The starting design is a 94-residue minibinder that lays two helices against its target, an ABC transporter permease from Bacillus toyonensis, or possibly a single domain of it.

Target sequence: MADSTKASGFRALASFIQPVFASFPLKLMFMNVQFDLKKEYELPSTFVPKSGGVYTVSANAAFNPENLTKNSLVILNIHVNDILVATNNELFVSGMGTLIIEVNTIIQLKAKDRVEVFILALDNGRVFPASSSSSFMTSFQAIRSPSPL

Starting design: MFRSRSGRGMTRRERLEEKLEKLEEDLEDIDEFYKEADEQYKETEREADREDDPEERKRLQRILDAFEILRKMFEEREEQLEERAREVRRLLRR

The two are predicted to dock like this:
Amino acid sequence: MADSTKASGFRALASFIQPVFASFPLKLMFMNVQFDLKKEYELPSTFVPKSGGVYTVSANAAFNPENLTKNSLVILNIHVNDILVATNNELFVSGMGTLIIEVNTIIQLKAKDRVEVFILALDNGRVFPASSSSSFMTSFQAIRSPSPL
Amino acid sequence: MFRSRSGRGMTRRERLEEKLEKLEEDLEDIDEFYKEADEQYKETEREADREDDPEERKRLQRILDAFEILRKMFEEREEQLEERAREVRRLLRR
Repeated sequence: MADSTKASGFRALASFIQPVFASFPLKLMFMNVQFDLKKEYELPSTFVPKSGGVYTVSANAAFNPENLTKNSLVILNIHVNDILVATNNELFVSGMGTLIIEVNTIIQLKAKDRVEVFILALDNGRVFPASSSSSFMTSFQAIRSPSPL
Repeated sequence: MFRSRSGRGMTRRERLEEKLEKLEEDLEDIDEFYKEADEQYKETEREADREDDPEERKRLQRILDAFEILRKMFEEREEQLEERAREVRRLLRR
């Protein structure tokens, strides 16, 4: 049976504070696997699909700059095989609470593609962990669309 | 405001001094981040030592392993900044 009747999808959460150094991209680590239906998530950071297909890939990160009294630029990126495929940027505004930045894409992937999440910030700062009740803080997930192919 | 024009025209020496100050601040931040990560590591270690459930202990061990990746990142970044700072100090002595 070569068809992909088994569902493909995973979700992993960040488990500890990760420092972000100004202007230096950080590959985010997500150590708390909530589910991984086809065992496609390789700890600490990489989604490796076993089948080609169309995937929805999304990530979010809870970020605070070290200096909370000034505005700071934050960028969250998805890479496939070390190539940027999705990006979003947000401004941390002085006085706001924790910034949640999110990036999403729908993309065709091949088996053994390596999908990873990077954060880049203008200023030094921290990415905060998530839990099952706060998974919206820092998480990485993907799901394969049901394929008519 | 003509005094501002003189103050805005930084000399080579003044530019190097500003760069060194920024490098030193970044190194202080890295040291703070390292201490924070070390405390998280120790807390996780204590949790793992107290945990009776084998599966939960494995989970905690994987988190400890991830901290080694983070430690290597701190060490690499610190070395880069220290080398940069040494270079700037050398240039300031000319």

The binder's first helix puts Ile30 and Phe33 against target Phe21 and makes polar contacts with target Asn124 and Arg126. Its second helix covers a hydrophobic patch that includes target Phe16, Pro19, Phe21 and Met29. All structures here are computed, and every effect comes from comparing predicted interfaces rather than from measurement.

The first step makes three substitutions in the binder's second helix: L70M, R77K and Q80R. Leu70 rests on target Phe16, Pro19 and Met29, Arg77 lies against target Phe21, and Gln80 grazes target Phe24. The variant is expected to be a much weaker binder than the start. Met70 keeps the same partners, Lys77 adds target Phe24, and Arg80 makes no lasting contact. Binder Glu32 also loses its salt bridge to target Arg126, but no single cause stands out.

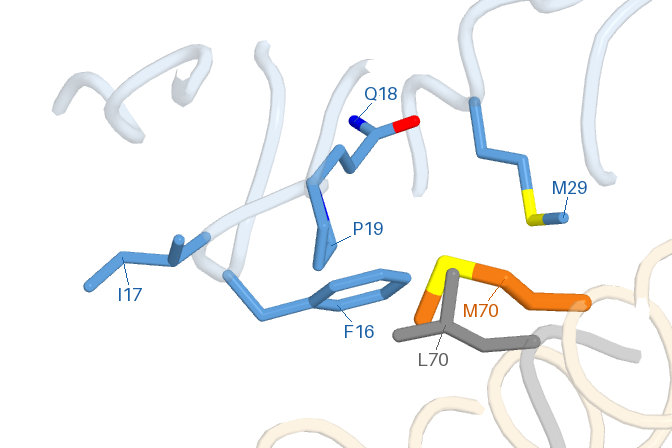
L70M beside target Phe16, Pro19 and Met29, with the old side chain gray, the new one orange and target residues blue. Dashes in these pictures mark polar contacts in a single prediction; only those that persist from model to model count as bonds in the text.

Again from the start, the second step combines D29N and I69E. Asp29 hydrogen-bonds to target Asn124 near the like charge of target Glu66, while Ile69 touches target Met29. Predicted binding is far weaker, and the binder cannot be placed reliably. A charge beside methionine may be costly, though the two substitutions cannot be separated.

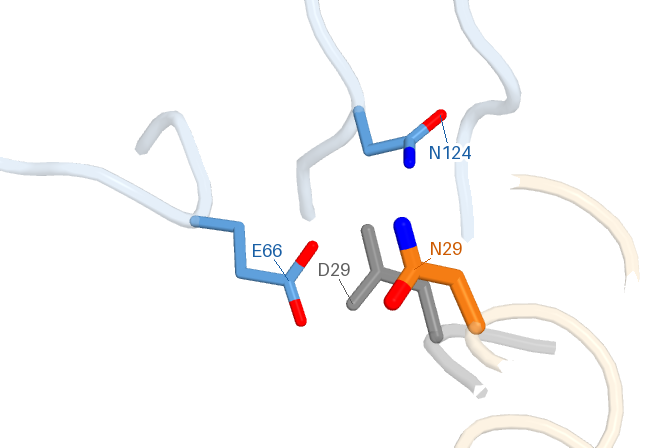
D29N with target Glu66 and Asn124.

The third step pairs E36M with I69T. Glu36 forms a salt bridge with target Arg126, and Ile69 sits on target Met29. A much weaker binder is expected. Met36 touches target Ile17 and Arg126 but offers no opposite charge, Thr69 hardly reaches target Met29, and binder Phe33 loses target Asn124 and Arg126. Both the missing charge pair and the reduced packing may contribute.

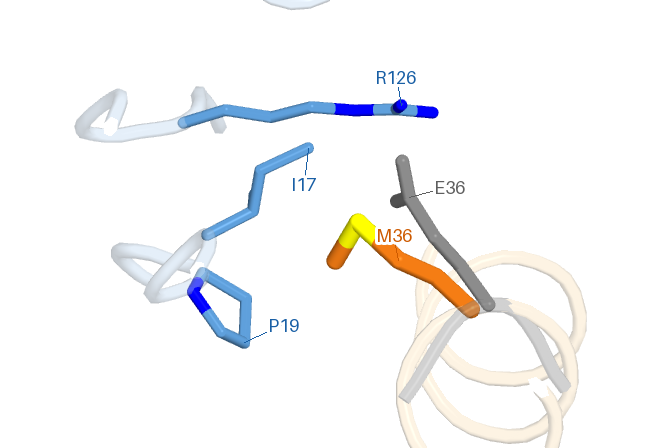
E36M with target Ile17, Pro19 and Arg126.

Next comes I30A alone, shortening a side chain that leans on target Phe21. This variant is expected to bind far more weakly than the start, and it has no dependable placement. In this sequence, isoleucine may help seat the first helix against the target's ring.

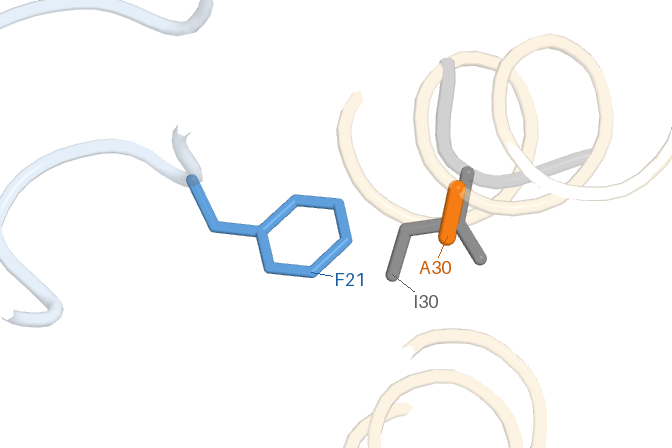
I30A, laid onto the earlier design's pose, with target Phe21.

The fifth step, E36N, puts a shorter, neutral amide in place of the glutamate paired with target Arg126. The prediction is a much weaker binder whose position is uncertain. Because this substitution comes alone, it suggests that the charge or reach of Glu36 matters, which also fits the methionine variant.

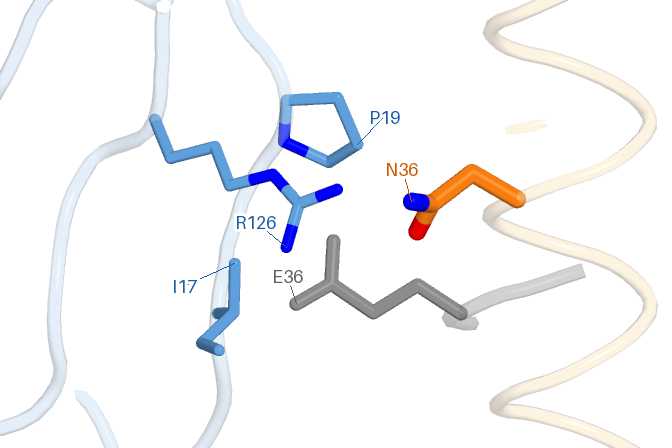
E36N with target Ile17, Pro19 and Arg126.

The sixth step introduces E32L and F74I. Glu32 bridges to target Arg126 but also lies near the negative target Glu66, and Phe74 presses on target Pro19 and Phe21. The pair is expected to make a stronger binder, which becomes the best design so far. Leu32 only brushes the two charged residues, while Ile74 keeps both hydrophobic partners. Binder Asp29 now also nestles against target Asn124, and binder Arg77 hydrogen-bonds to the backbone of target Ala22. Less repulsion, a better fit from the smaller isoleucine, or both could explain the gain.

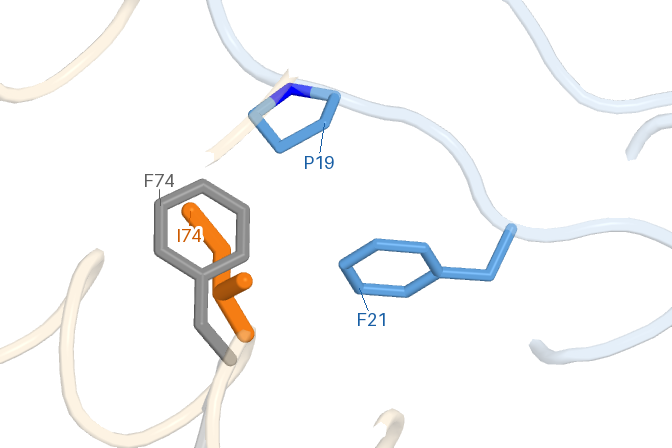
F74I with target Pro19 and Phe21.

On this new background, F33W enlarges a ring that contacts target Pro19, Phe21, Asn124 and Arg126. Expected binding is weaker. Trp33 exchanges target Asn124 for Gly125, and binder Asp26 and Asp29 both lose their hydrogen bonds to that asparagine. The bulkier ring probably nudges the helix away from it.

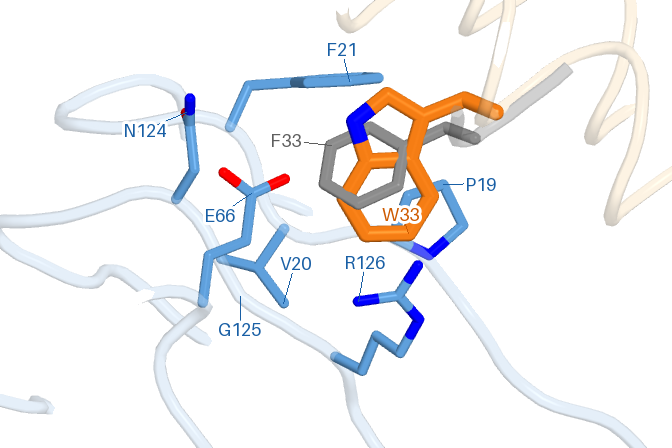
F33W among target Pro19, Phe21, Asn124, Gly125 and Arg126.

The eighth step repeats I30A, trimming the isoleucine on target Phe21 with Leu32 and Ile74 now present in the binder. This time a stronger binder is expected, and Ala30 is carried forward. Alanine still touches target Phe21, and binder Met73 and Leu81 now reach it too. With a smaller residue at binder position 74, the target's ring may be able to settle between the helices, although Leu32 could also matter. The same substitution can have opposite effects in different surroundings.

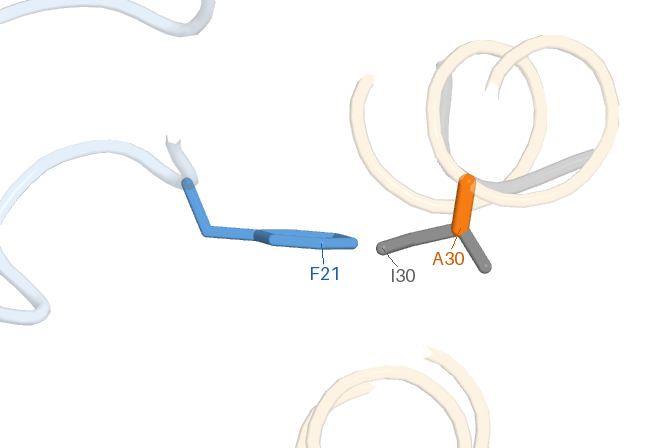
I30A with target Phe21.

The ninth step makes D29L and F33S. Asp29 contacts target Asn124 near Glu66, and Phe33 spans target Pro19, Phe21, Asn124 and Arg126. The result is expected to be a weaker binder than the best design so far. Leu29 touches target Phe21, Glu66 and Asn124, but Ser33 retains only target Pro19 and Phe21, and binder Met73 and Leu81 let go of that phenylalanine. Losing the binder's broad aromatic surface is a plausible cause.

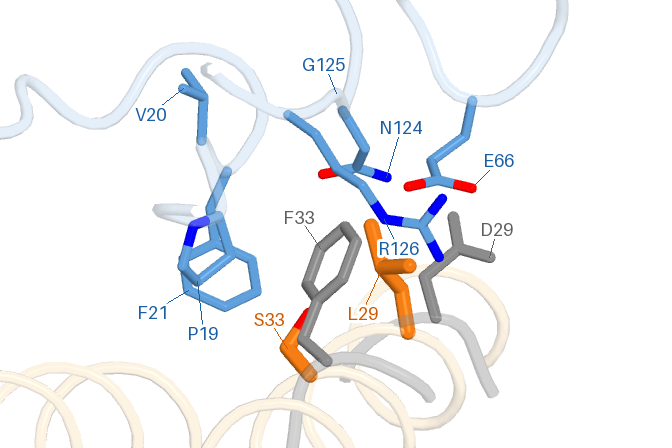
F33S and D29L with target Pro19, Phe21, Glu66, Asn124 and Arg126.

R77Q then replaces an arginine lying across target Phe21 and Phe24. Predicted binding is about the same, and Arg77 stays. Glutamine touches both rings, suggesting that packing matters more here than positive charge.

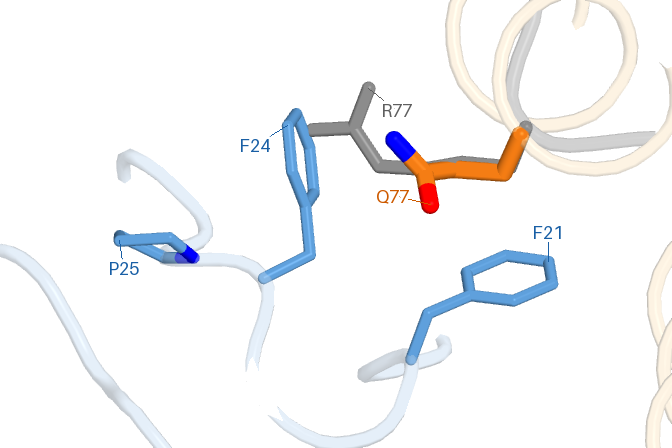
R77Q with target Phe21, Phe24 and Pro25.

The eleventh step, D26S, changes an aspartate that hydrogen-bonds to target Asn124. The variant is expected to bind about equally well and is not adopted. Serine also bonds to the asparagine, so a small neutral group seems sufficient.

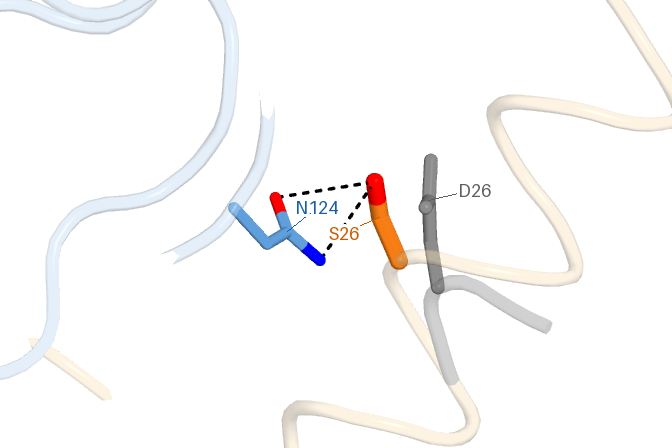
D26S with target Asn124.

In the twelfth step, Q80M replaces a glutamine that now rests on target Phe24. Little change in binding is expected, and Gln80 remains. Methionine meets the same ring, apparently gaining nothing from being more hydrophobic.

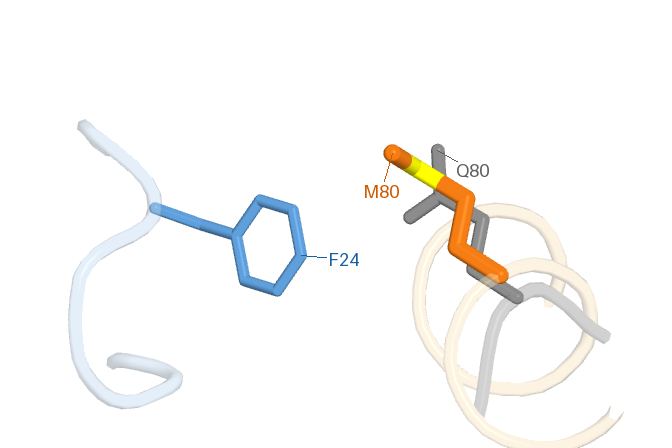
Q80M with target Phe24.

The thirteenth step enlarges three side chains with D26Y, F33W and A66L. Asp26 bonds to target Asn124, Phe33 lies among target Pro19, Phe21, Asn124 and Arg126, and Ala66 fits against target Phe16 and Met31. A far weaker binder is expected, with no reliable bound arrangement. Crowding is a reasonable guess, consistent with the earlier tryptophan result.

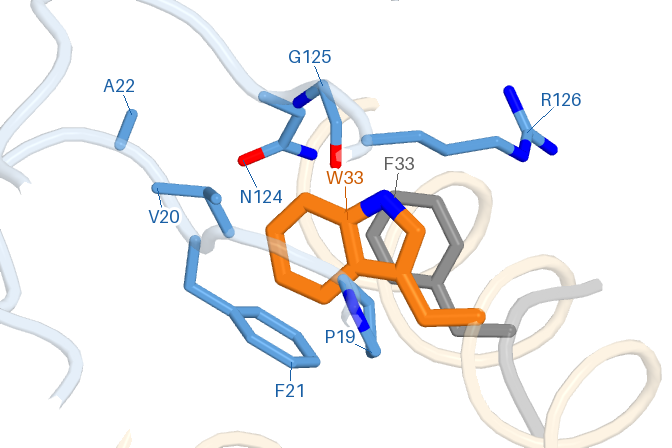
F33W, laid onto the earlier design's pose, with target Pro19, Phe21, Asn124 and Arg126.

D29Y and I74L follow. Asp29 engages target Asn124 beside Glu66, and Ile74 covers target Pro19 and Phe21. Binding is predicted to be much weaker. Tyr29 spreads over target Pro19, Phe21, Glu66 and Asn124 and hydrogen-bonds to the backbone of target Gly125. However, binder Phe33 loses target Phe21 and Asn124, and Leu74 loses target Pro19. The tyrosine may be making its contacts at the expense of its neighbor.

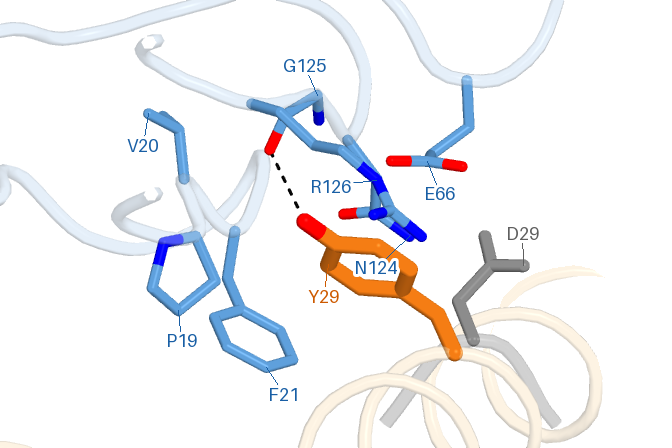
D29Y with target Pro19, Phe21, Glu66, Asn124 and Gly125.

The fifteenth step brings F33V, R62H and L70T. Phe33 reaches from target Pro19 and Phe21 to Asn124 and Arg126, Arg62 skims target Met31 and Leu43, and Leu70 covers target Phe16, Pro19 and Met29. This is expected to be a much weaker binder, and its contacts cannot be assigned with confidence. Shrinking a central hydrophobic residue on each helix likely removes too much packing.

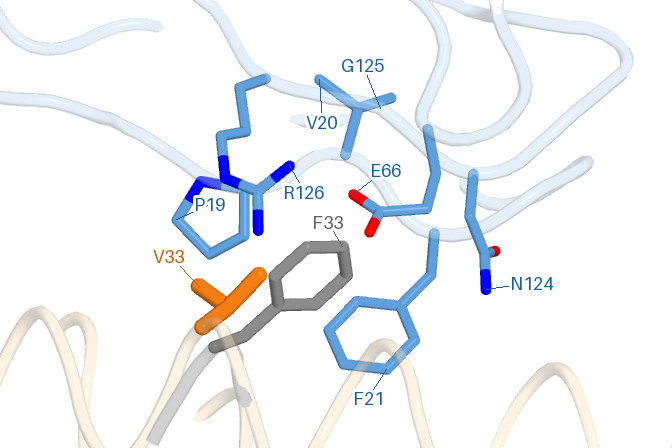
F33V, laid onto the earlier design's pose, with target Pro19, Phe21, Asn124 and Arg126.

The sixteenth step combines D26S, D29L and F67L. Both aspartates hydrogen-bond to target Asn124, Asp29 sits near target Glu66, and Phe67 touches target Phe16. The variant is expected to be a stronger binder, and all three substitutions are kept. Ser26 preserves its hydrogen bond, Leu29 lies against target Glu66 and Asn124, and Leu67 stays on target Phe16. Binder Arg62 and Leu70 gain packing with target Leu43 and Gln18, respectively. Removing negative charge near target Glu66 may help, but only D26S has been tried alone, with little effect, so the credit cannot be assigned.

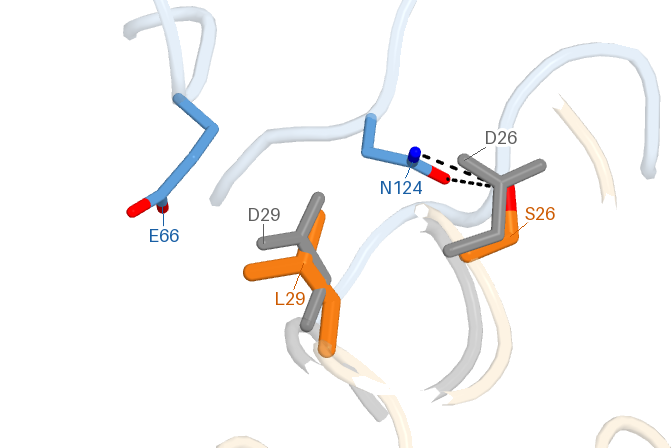
D29L and D26S with target Glu66 and Asn124.

The best design overall carries D26S, D29L, I30A, E32L, F67L and F74I. It is expected to be a much stronger binder than the start, and its interface is predicted with confidence.

Final design: MFRSRSGRGMTRRERLEEKLEKLEESLELADLFYKEADEQYKETEREADREDDPEERKRLQRILDALEILRKMIEEREEQLEERAREVRRLLRR

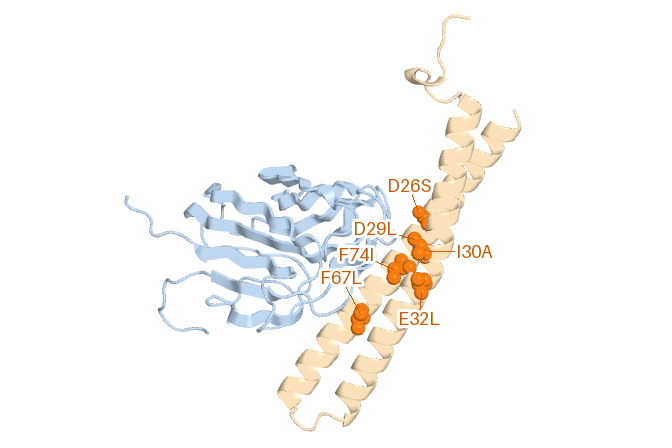
The whole final complex, with the target pale blue, the binder pale orange and side chains that differ from the start as orange spheres.

Against this target, the predictions favor a closely fitted hydrophobic face over target Phe16, Pro19, Phe21 and Met29. On the binder, that means phenylalanine at 33, leucine at 67 and 70, and isoleucine at 69 and 74, with alanine at 30 favored only once Leu32 and Ile74 are present. At the polar edge, they favor glutamate at binder position 36 for target Arg126, a small hydrogen-bonding residue at 26 for target Asn124, and leucines at 29 and 32 in place of acids near target Glu66. Several of these preferences rest on substitutions made together. Binder positions 77 and 80 are more tolerant, accepting glutamine and methionine, respectively, against the target's rings. The predictions discourage enlarging or shrinking binder Phe33 and neutralizing binder Glu36, as well as combinations that put polar residues at 69 or 70 or bulky rings at 26 or 29.